# Antibody variants against an ACT domain-containing protein

The starting design is an antibody Fv that sits with its VH and VL loops gathered around a loop and nearby strands of its target, an ACT domain-containing protein.

Target: MPGIKNLTRLLKEMNPIVAKEEYVFCTLAENEIDWLKLKPLMIFKEKEGLTLILEKKVAEANSLAYSGVWSWITLAVHSDLEAVGFLAKITNQLAAAGISVNVVSAYYHDHLFVPAHLITKAKQILEELSKS

Starting design: VH: QVQLVQSGAEVKKPGASVKVSCKASGYTFLDFYIHWVRQAPGQGLEWMGYINPANSNTKYNEKFKGKATMTSDTSASTAYMELSSLRSDDTAVYYCARALGRRSPTLAYWGQGTTVTVSS VL: DIVMTQSPSTLSASVGDRVTITCKASQSVVRPLAWYQQKPGKAPKLLISDADKLQSGVPSRFSGSGSGTEFTLTISSLQPDDFATYFCQQNRLIPFTFGQGTKLEIK

Modelled complex:
């Protein structure tokens, strides 16, 4: 019963917050100083180059190419060692509904990026999961 | 499998317009933009723009603003490109294309092409 | 707009030859550089994405390299099916732009 109760509490308290803006994934050269001026939400250094999550408007203002458009959800609950089961449960439920998700497990919170046109459905699924 | 099937060849007179269709299957239509690419006879490829089927937003290459109009019908999983005020130099093959995946905008899936011939 | 310049414009070669095609960008593309093969009357076929990522179903004799402004497509041992026109394309910046093409002909 320990662990299950903690997972249930994490799900109940997850408190998803949807950002107003739309976001995209872009790539830039690692040494491209201008990327700081883009105020990226996320930076990840890959072998091929620097991956950025940017507001869609910023990417377009700079003529940066992107493919998909995403909505940003913050899971406002603080979790620690229990986070593995927490994210797995959430991503499985979204996947069962046909919703693609990108996860950023940051220092304070877990964050989800879902296709922007599916944000209402994704939020409903998270709310239902929180009421279990 | 991902498929893009375009409408058939068109022969038009100068001043007319033409509407090319691109029917998508094998994936969720709203998840990906549809791009349009032109190839004049014996020439290279030119990117014309895209449409986001989820909200009908478009981006045009400046060269084709005013010439091309991109739309979509989500219930039919079909994108359209209309060319207006046709001239003989609009004679080309027109392709629709979709990106490889959600991260890379590389055009991986292509329609078979639609030949538009403009002659008097 | 990023101008993509291919060389050579036409290349004559024999089956079994090793061939290279070069693509130069007017400004840095970093790595979003694709290579396409096109046969007469057919749509372009994606061979390579992101300079060196070979696509599924493309024979391993095809390879790509480069970054920044200079990129190369190599066919290590030319086969009869490889006689076609090849295009590079940058997709780092809108508008996407293509090289003018390289026609690979049988000698």
């Amino acid at each position: 019963m320990p662990g299950i109760k903690n997972l249930t509490r994490l799900l109940k308290e997850m408190n998803p917050i949807v950002a107003k803006e739309e976001y995209v994934f872009c790539t830039l050269a690692e040494n491209e100083i201008d990327w700081l001026k883009l105020k990226p939400l996320m930076i990840f250094k890959e072998k091929e180059g620097l991956t950025l999550i940017l507001e869609k408007k910023v990417a377009e203002a700079n003529s940066l190419a992107y493919s998909g458009v995403w909505s940003w959800i913050t899971l406002a609950v603080h979790s620690d060692l229990e986070a593995v089961g927490f994210l797995a449960k959430i991503t499985n439920q979204l996947a069962a509904a046909g919703i693609s998700v990108n996860v950023v497990s940051a220092y304070y919170h877990d964050h989800l990026f879902v296709p922007a046109h599916l944000i209402t459905k994704a939020k409903q699924i998270l709310e239902e999961l929180s009421k279990s | 499998q991902v498929q893009l099937v375009q409408s058939g060849a068109e022969v038009k007179k100068p001043g007319a317009s033409v509407k090319v269709s691109c029917k998508a299957s094998g994936y969720t239509f709203l998840d990906f933009y549809i791009h349009w690419v032109r190839q004049a006879p014996g020439q290279g490829l030119e990117w014309m723009g895209y449409i986001n089927p989820a909200n009908s937003n478009t981006k045009y290459n400046e060269k084709f603003k005013g010439k091309a109009t991109m739309t979509s019908d989500t219930s039919a999983s079909t994108a359209y490109m209309e060319l207006s005020s046709l001239r003989s130099d609009d004679t080309a093959v027109y392709y629709c294309a979709r990106a490889l995946g959600r991260r890379s905008p590389t055009l991986a899936y292509w329609g078979q092409g639609t030949t538009v011939t403009v002659s008097s | 707009d990023i101008v993509m310049t291919q060389s050579p414009s036409t290349l004559s070669a024999s089956v079994g030859d090793r061939v290279t095609i070069t693509c130069k960008a007017s400004q840095s593309v970093v790595r979003p550089l694709a290579w396409y093969q096109q046969k007469p009357g057919k749509a372009p076929k994606l061979l390579i994405s992101d300079a060196d990522k070979l696509q599924s179903g493309v024979p391993s004799r095809f390879s790509g390299s480069g970054s920044g402004t200079e990129f190369t497509l190599t066919i290590s041992s030319l086969q009869p099916d490889d006689f076609a026109t090849y295009f590079c394309q940058q997709n780092r910046l809108i508008p996407f732009t293509f090289g003018q093409g390289t026609k690979l002909e049988i000698k």

Numbering is sequential along each chain. VL CDR-L3 follows target Ser63 to Ala65, and the VH loops continue along Tyr66 to Val69, also reaching target Trp70 and His117. To one side, CDR-L1 and CDR-L2 meet target Glu48.

The structures are computed, and each ranking is a prediction from the modeled interface, not a measurement. Every trial makes a swap in the incumbent, the best design so far, and is compared with it.

## Trial 1: VL Asn91 to Trp

Swapping VL Asn91 to Trp ranks far lower than the starting design. This CDR-L3 asparagine only grazes target Ala65, and the tryptophan variant cannot be placed reliably on the target. A bulky indole may disturb the loop, so light contact need not mean spare room.

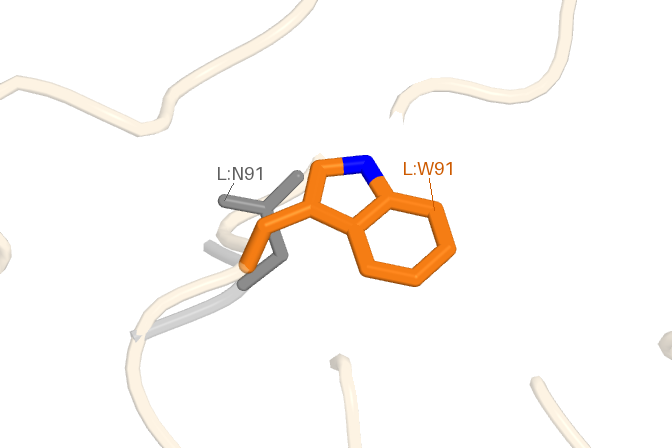
VL Asn91 to Trp, with the old side chain gray and the new one orange; target residues, blue in close-ups, are too distant to appear here. These views use one predicted model apiece and draw its polar contacts as dashes; the text goes by what most predictions agree on, which may be fewer bonds.

## Trial 2: VH Asp31 to Thr

With VH Asp31 changed to Thr, the design ranks far lower. The aspartate, in CDR-H1, hydrogen-bonds to target His117, whereas the variant has no dependable modeled arrangement. Threonine's neutral, branched side chain probably cannot stand in for the carboxylate.

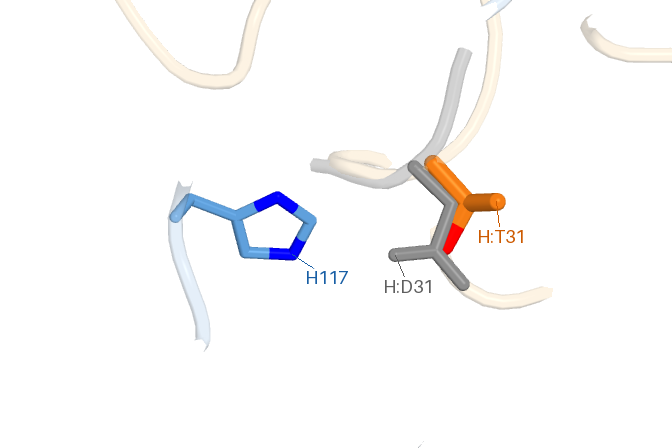
VH Asp31 to Thr beside target His117, with the variant laid onto the incumbent's pose.

## Trial 3: VL Ile94 to Ser

VL Ile94 to Ser ranks far below the incumbent. The isoleucine rests against target Ala65 while its backbone hydrogen-bonds to that of target Ser63. With serine, the Fv's placement becomes uncertain. Serine has the same backbone groups, which suggests that the nonpolar side chain helps seat this part of CDR-L3.

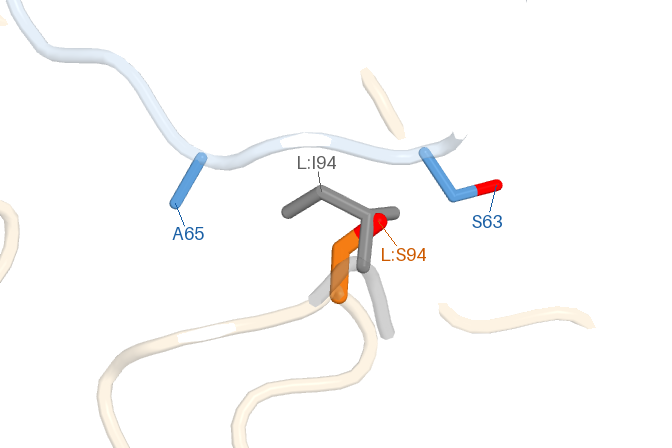
VL Ile94 to Ser, with target Ser63 and Ala65.

## Trial 4: VL Leu93 to Asn

Changing VL Leu93 to Asn gives a much lower rank. Leucine lies against target Leu64, and no trustworthy complex emerges for its replacement. Asparagine is roughly similar in size but polar, so the likely cost is the loss of a hydrophobic pairing.

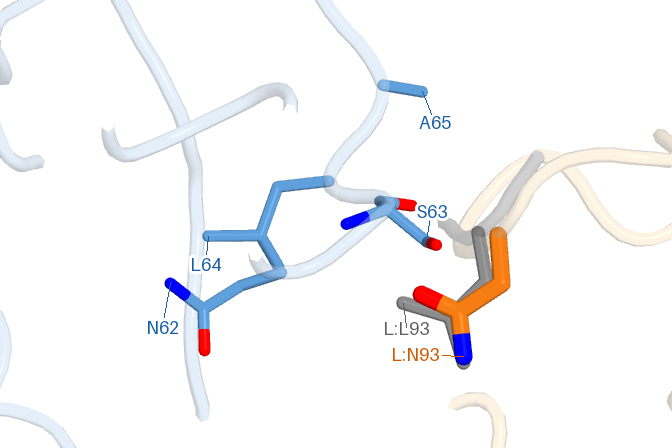
VL Leu93 to Asn, overlaid on the incumbent's pose near target Asn62, Ser63, Leu64 and Ala65.

## Trial 5: VL Arg92 to Phe

The swap of VL Arg92 to Phe ranks far lower. This CDR-L3 arginine forms a salt bridge with target Glu32 and a backbone-to-backbone hydrogen bond with target Ala65. The variant's position is unresolved, but a rigid, uncharged ring plausibly suits the acidic neighbor less well than a flexible, positive side chain.

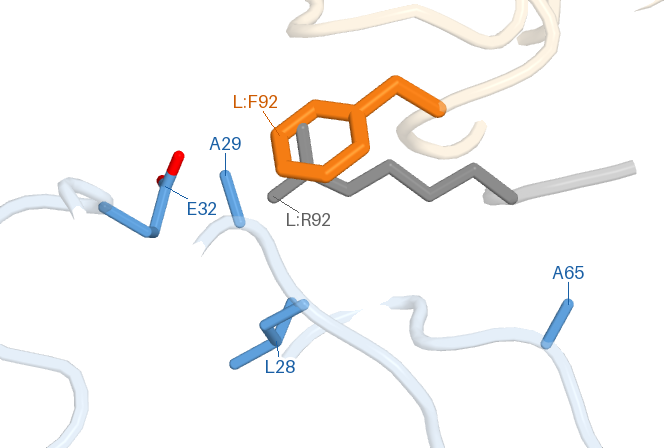
VL Arg92 to Phe, with target Leu28, Ala29, Glu32 and Ala65.

## Trial 6: VL Arg92 to Tyr

VL Arg92 to Tyr also ranks far lower, leaving the starting design as the incumbent. Tyrosine's hydroxyl could in principle hydrogen-bond to target Glu32, yet the variant finds no reliable fit. A polar tip on the ring apparently does not replace arginine's charge or flexibility.

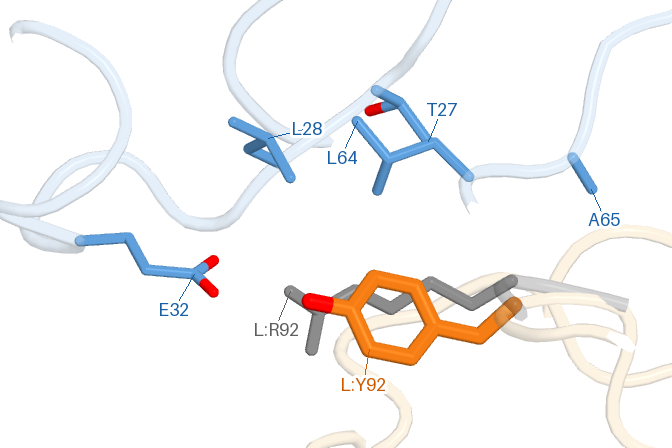
VL Arg92 to Tyr, superposed on the incumbent's pose near target Thr27, Leu28, Glu32, Leu64 and Ala65.

## Trial 7: VH Tyr33 to Phe

Swapping VH Tyr33 to Phe ranks higher, and this variant becomes the incumbent. The CDR-H1 tyrosine hydrogen-bonds to target Tyr66 and leans against target Tyr66 and Val69. Phenylalanine gives up the hydrogen bond, keeps that packing and also meets target Ser67. The ring seems to be the useful part, perhaps settling more snugly without its hydroxyl.

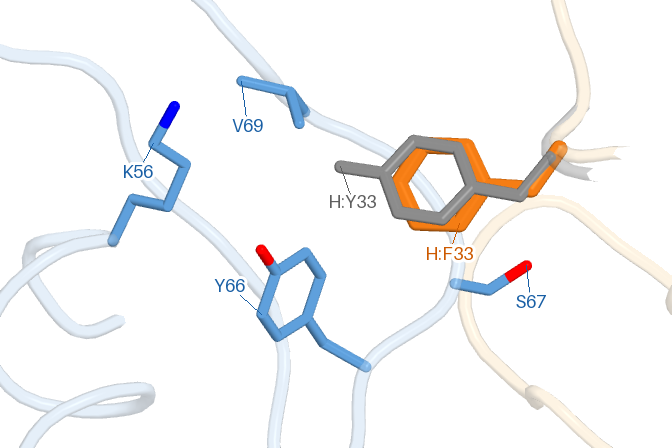
VH Tyr33 to Phe, with target Lys56, Tyr66, Ser67 and Val69.

## Trial 8: VL Arg92 to Tyr

Repeated with VH Phe33 in place, VL Arg92 to Tyr ranks far lower than the new incumbent. Arginine's links to target Glu32 and Ala65 again give way to an uncertain complex. The gain in VH does not appear to make this VL position more tolerant.

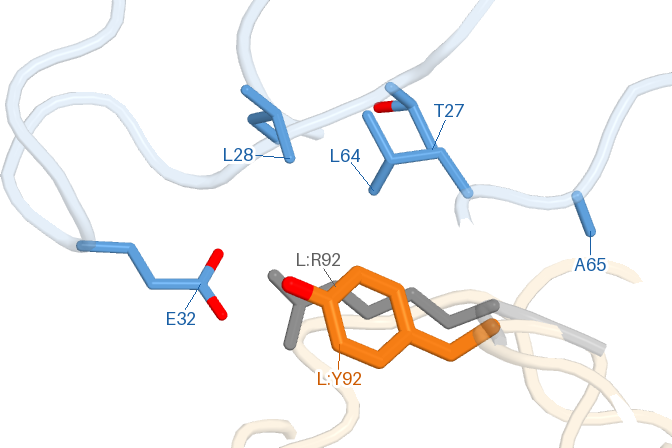
VL Arg92 to Tyr, laid onto the incumbent's pose beside target Thr27, Leu28, Glu32, Leu64 and Ala65.

## Trial 9: VH Arg103 to His

VH Arg103 to His ranks about level with the incumbent, which keeps its place. In CDR-H3, either residue contacts target Phe25 and hydrogen-bonds to target Asn102. Histidine adds contact with target Trp70, while VH Asp31 loses its packing against target His117. These changes may offset each other.

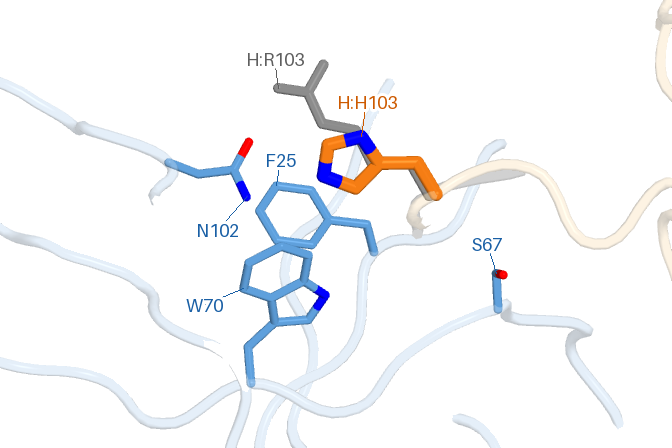
VH Arg103 to His among target Phe25, Ser67, Trp70 and Asn102.

## Trial 10: VL Arg92 to Glu

With VL Arg92 changed to Glu, the design ranks far lower. Arginine pairs with target Glu32, which a glutamate would be expected to repel, although the variant's placement is too doubtful to show this. Every replacement tried here removes the positive charge, a plausible common cause.

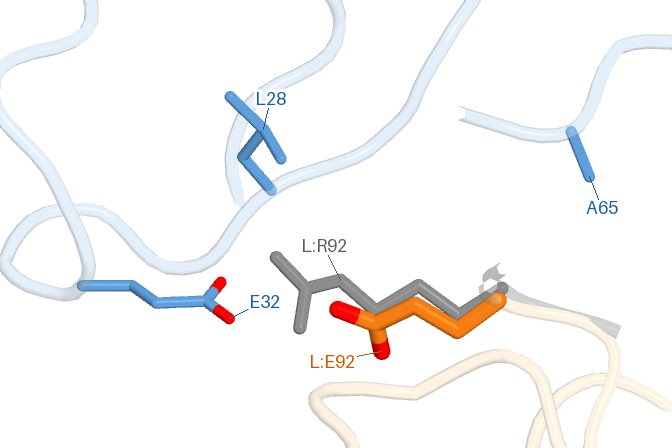
VL Arg92 to Glu, overlaid on the incumbent's pose with target Leu28, Glu32 and Ala65.

## Trial 11: VH Arg103 to Tyr

The swap of VH Arg103 to Tyr ranks lower. Like histidine, tyrosine retains the contacts with target Phe25 and Asn102 and reaches Trp70. However, VH Pro105 no longer lies against target Tyr66 and Ser67, and VL Lys53 loses packing with target Glu48. The larger ring may fit locally at the expense of the wider interface.

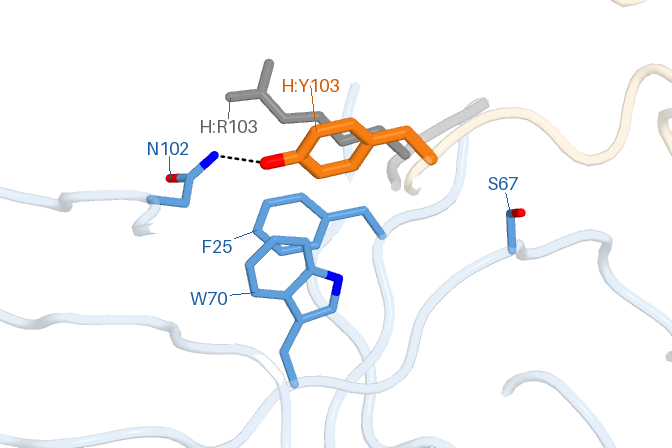
VH Arg103 to Tyr among target Phe25, Ser67, Trp70 and Asn102.

## Trial 12: VH Arg102 to Leu

VH Arg102 to Leu ranks higher and joins VH Phe33 in the incumbent. Leucine preserves this CDR-H3 position's backbone hydrogen bond with target Gly68 and its contact with target Trp70. It drops arginine's hydrogen bond to the target Val69 backbone and its contact with target Pro115. Elsewhere, VH Asp31 loses packing with target His117, and VH Ser104 loses a backbone hydrogen bond to target Ser67.

These losses do not explain the gain. Possibly a compact nonpolar side chain is easier to bury beside tryptophan than a charged one.

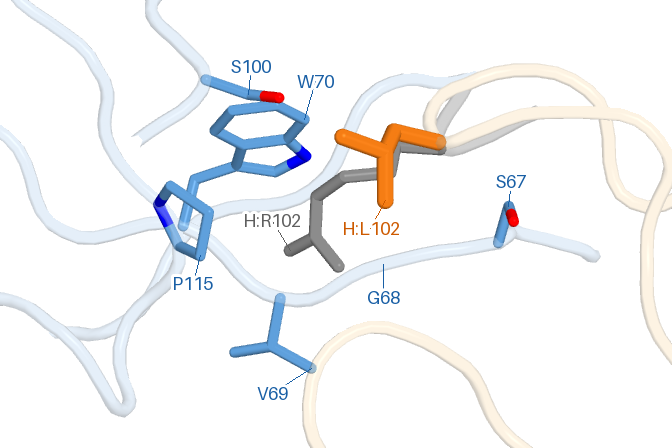
VH Arg102 to Leu, with target Ser67, Gly68, Val69, Trp70, Ser100 and Pro115.

## Trial 13: VH Tyr50 to Met

Changing VH Tyr50 to Met leaves the rank essentially unchanged, so tyrosine stays. The CDR-H2 tyrosine hydrogen-bonds to target Tyr66, whereas methionine has no lasting contact with the target. VH Phe33 also loses touch with target Ser67. Neither interaction appears essential in this setting.

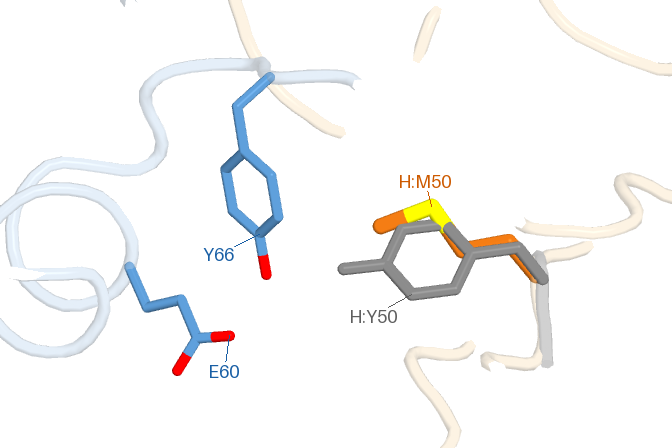
VH Tyr50 to Met near target Glu60 and Tyr66.

## Trial 14: VH Phe33 to Val

VH Phe33 to Val ranks lower and is not kept. Phenylalanine spans target Tyr66, Ser67 and Val69, and valine holds on to none of them consistently. Both side chains are hydrophobic, so the ring's reach and broad face probably make the difference.

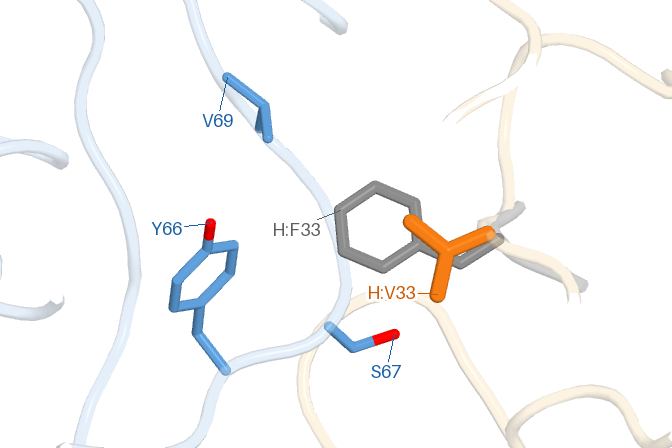
VH Phe33 to Val facing target Tyr66, Ser67 and Val69.

## Trial 15: VH Ser104 to Asn

Swapping VH Ser104 to Asn ranks higher and is carried forward. Both residues only brush target Ser67, but neighboring VH Arg103 gains packing against target Asn102. The benefit may be indirect, arising from a small adjustment of CDR-H3.

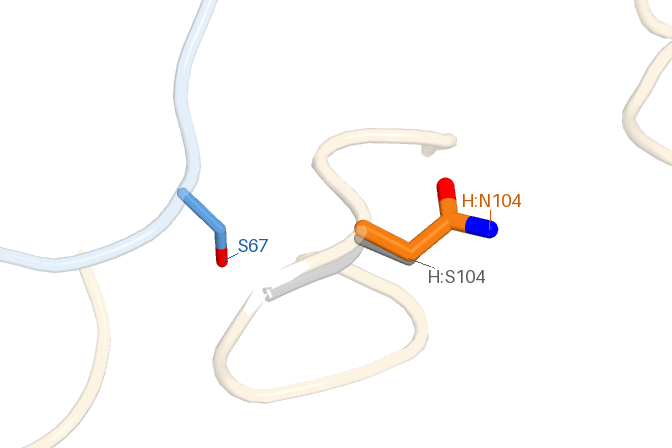
VH Ser104 to Asn beside target Ser67.

## The design with VH Phe33, Leu102 and Asn104

The best design overall combines VH Tyr33 to Phe, VH Arg102 to Leu and VH Ser104 to Asn with an unchanged VL. It ranks far higher than the start, and its interface is predicted with confidence.

Final design: VH: QVQLVQSGAEVKKPGASVKVSCKASGYTFLDFFIHWVRQAPGQGLEWMGYINPANSNTKYNEKFKGKATMTSDTSASTAYMELSSLRSDDTAVYYCARALGLRNPTLAYWGQGTTVTVSS VL: DIVMTQSPSTLSASVGDRVTITCKASQSVVRPLAWYQQKPGKAPKLLISDADKLQSGVPSRFSGSGSGTEFTLTISSLQPDDFATYFCQQNRLIPFTFGQGTKLEIK

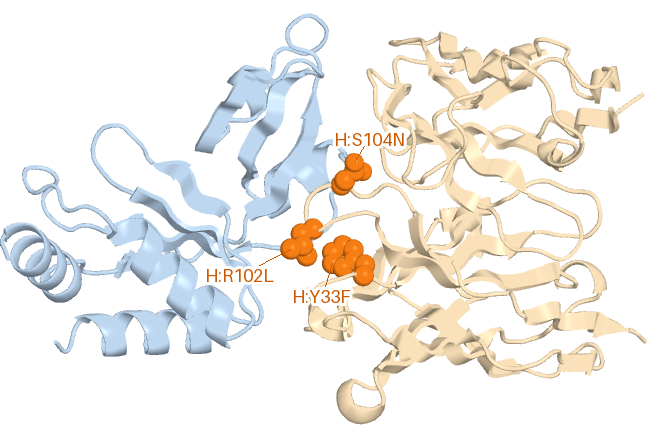
The whole final complex, with the target pale blue, the binder pale orange and the side chains that differ from the start as orange spheres.

## What this target wants from a binder

The predictions favor a binder that follows the target loop from Ser63 to Val69, combining backbone hydrogen bonds with nonpolar packing. In VL, they favor hydrophobic Leu93 and Ile94 against target Leu64 and Ala65, along with Arg92. That arginine keeps its backbone bond in the final model, but its salt bridge is absent and VL Ser28 hydrogen-bonds to target Glu32, so charge may be only part of its role.

In VH, they favor Asp31 toward target His117, a phenyl ring at 33 over target Tyr66 and Val69, leucine at 102 beside target Trp70, and asparagine at 104. VH 103 accepts arginine or histidine, and VH 50 accepts tyrosine or methionine.

The largest predicted penalties come from tryptophan at VL 91, aromatic or acidic residues at VL 92, small polar residues at VL 93 or 94, and threonine at VH 31. Valine at VH 33 and tyrosine at VH 103 are also disfavored, though less severely.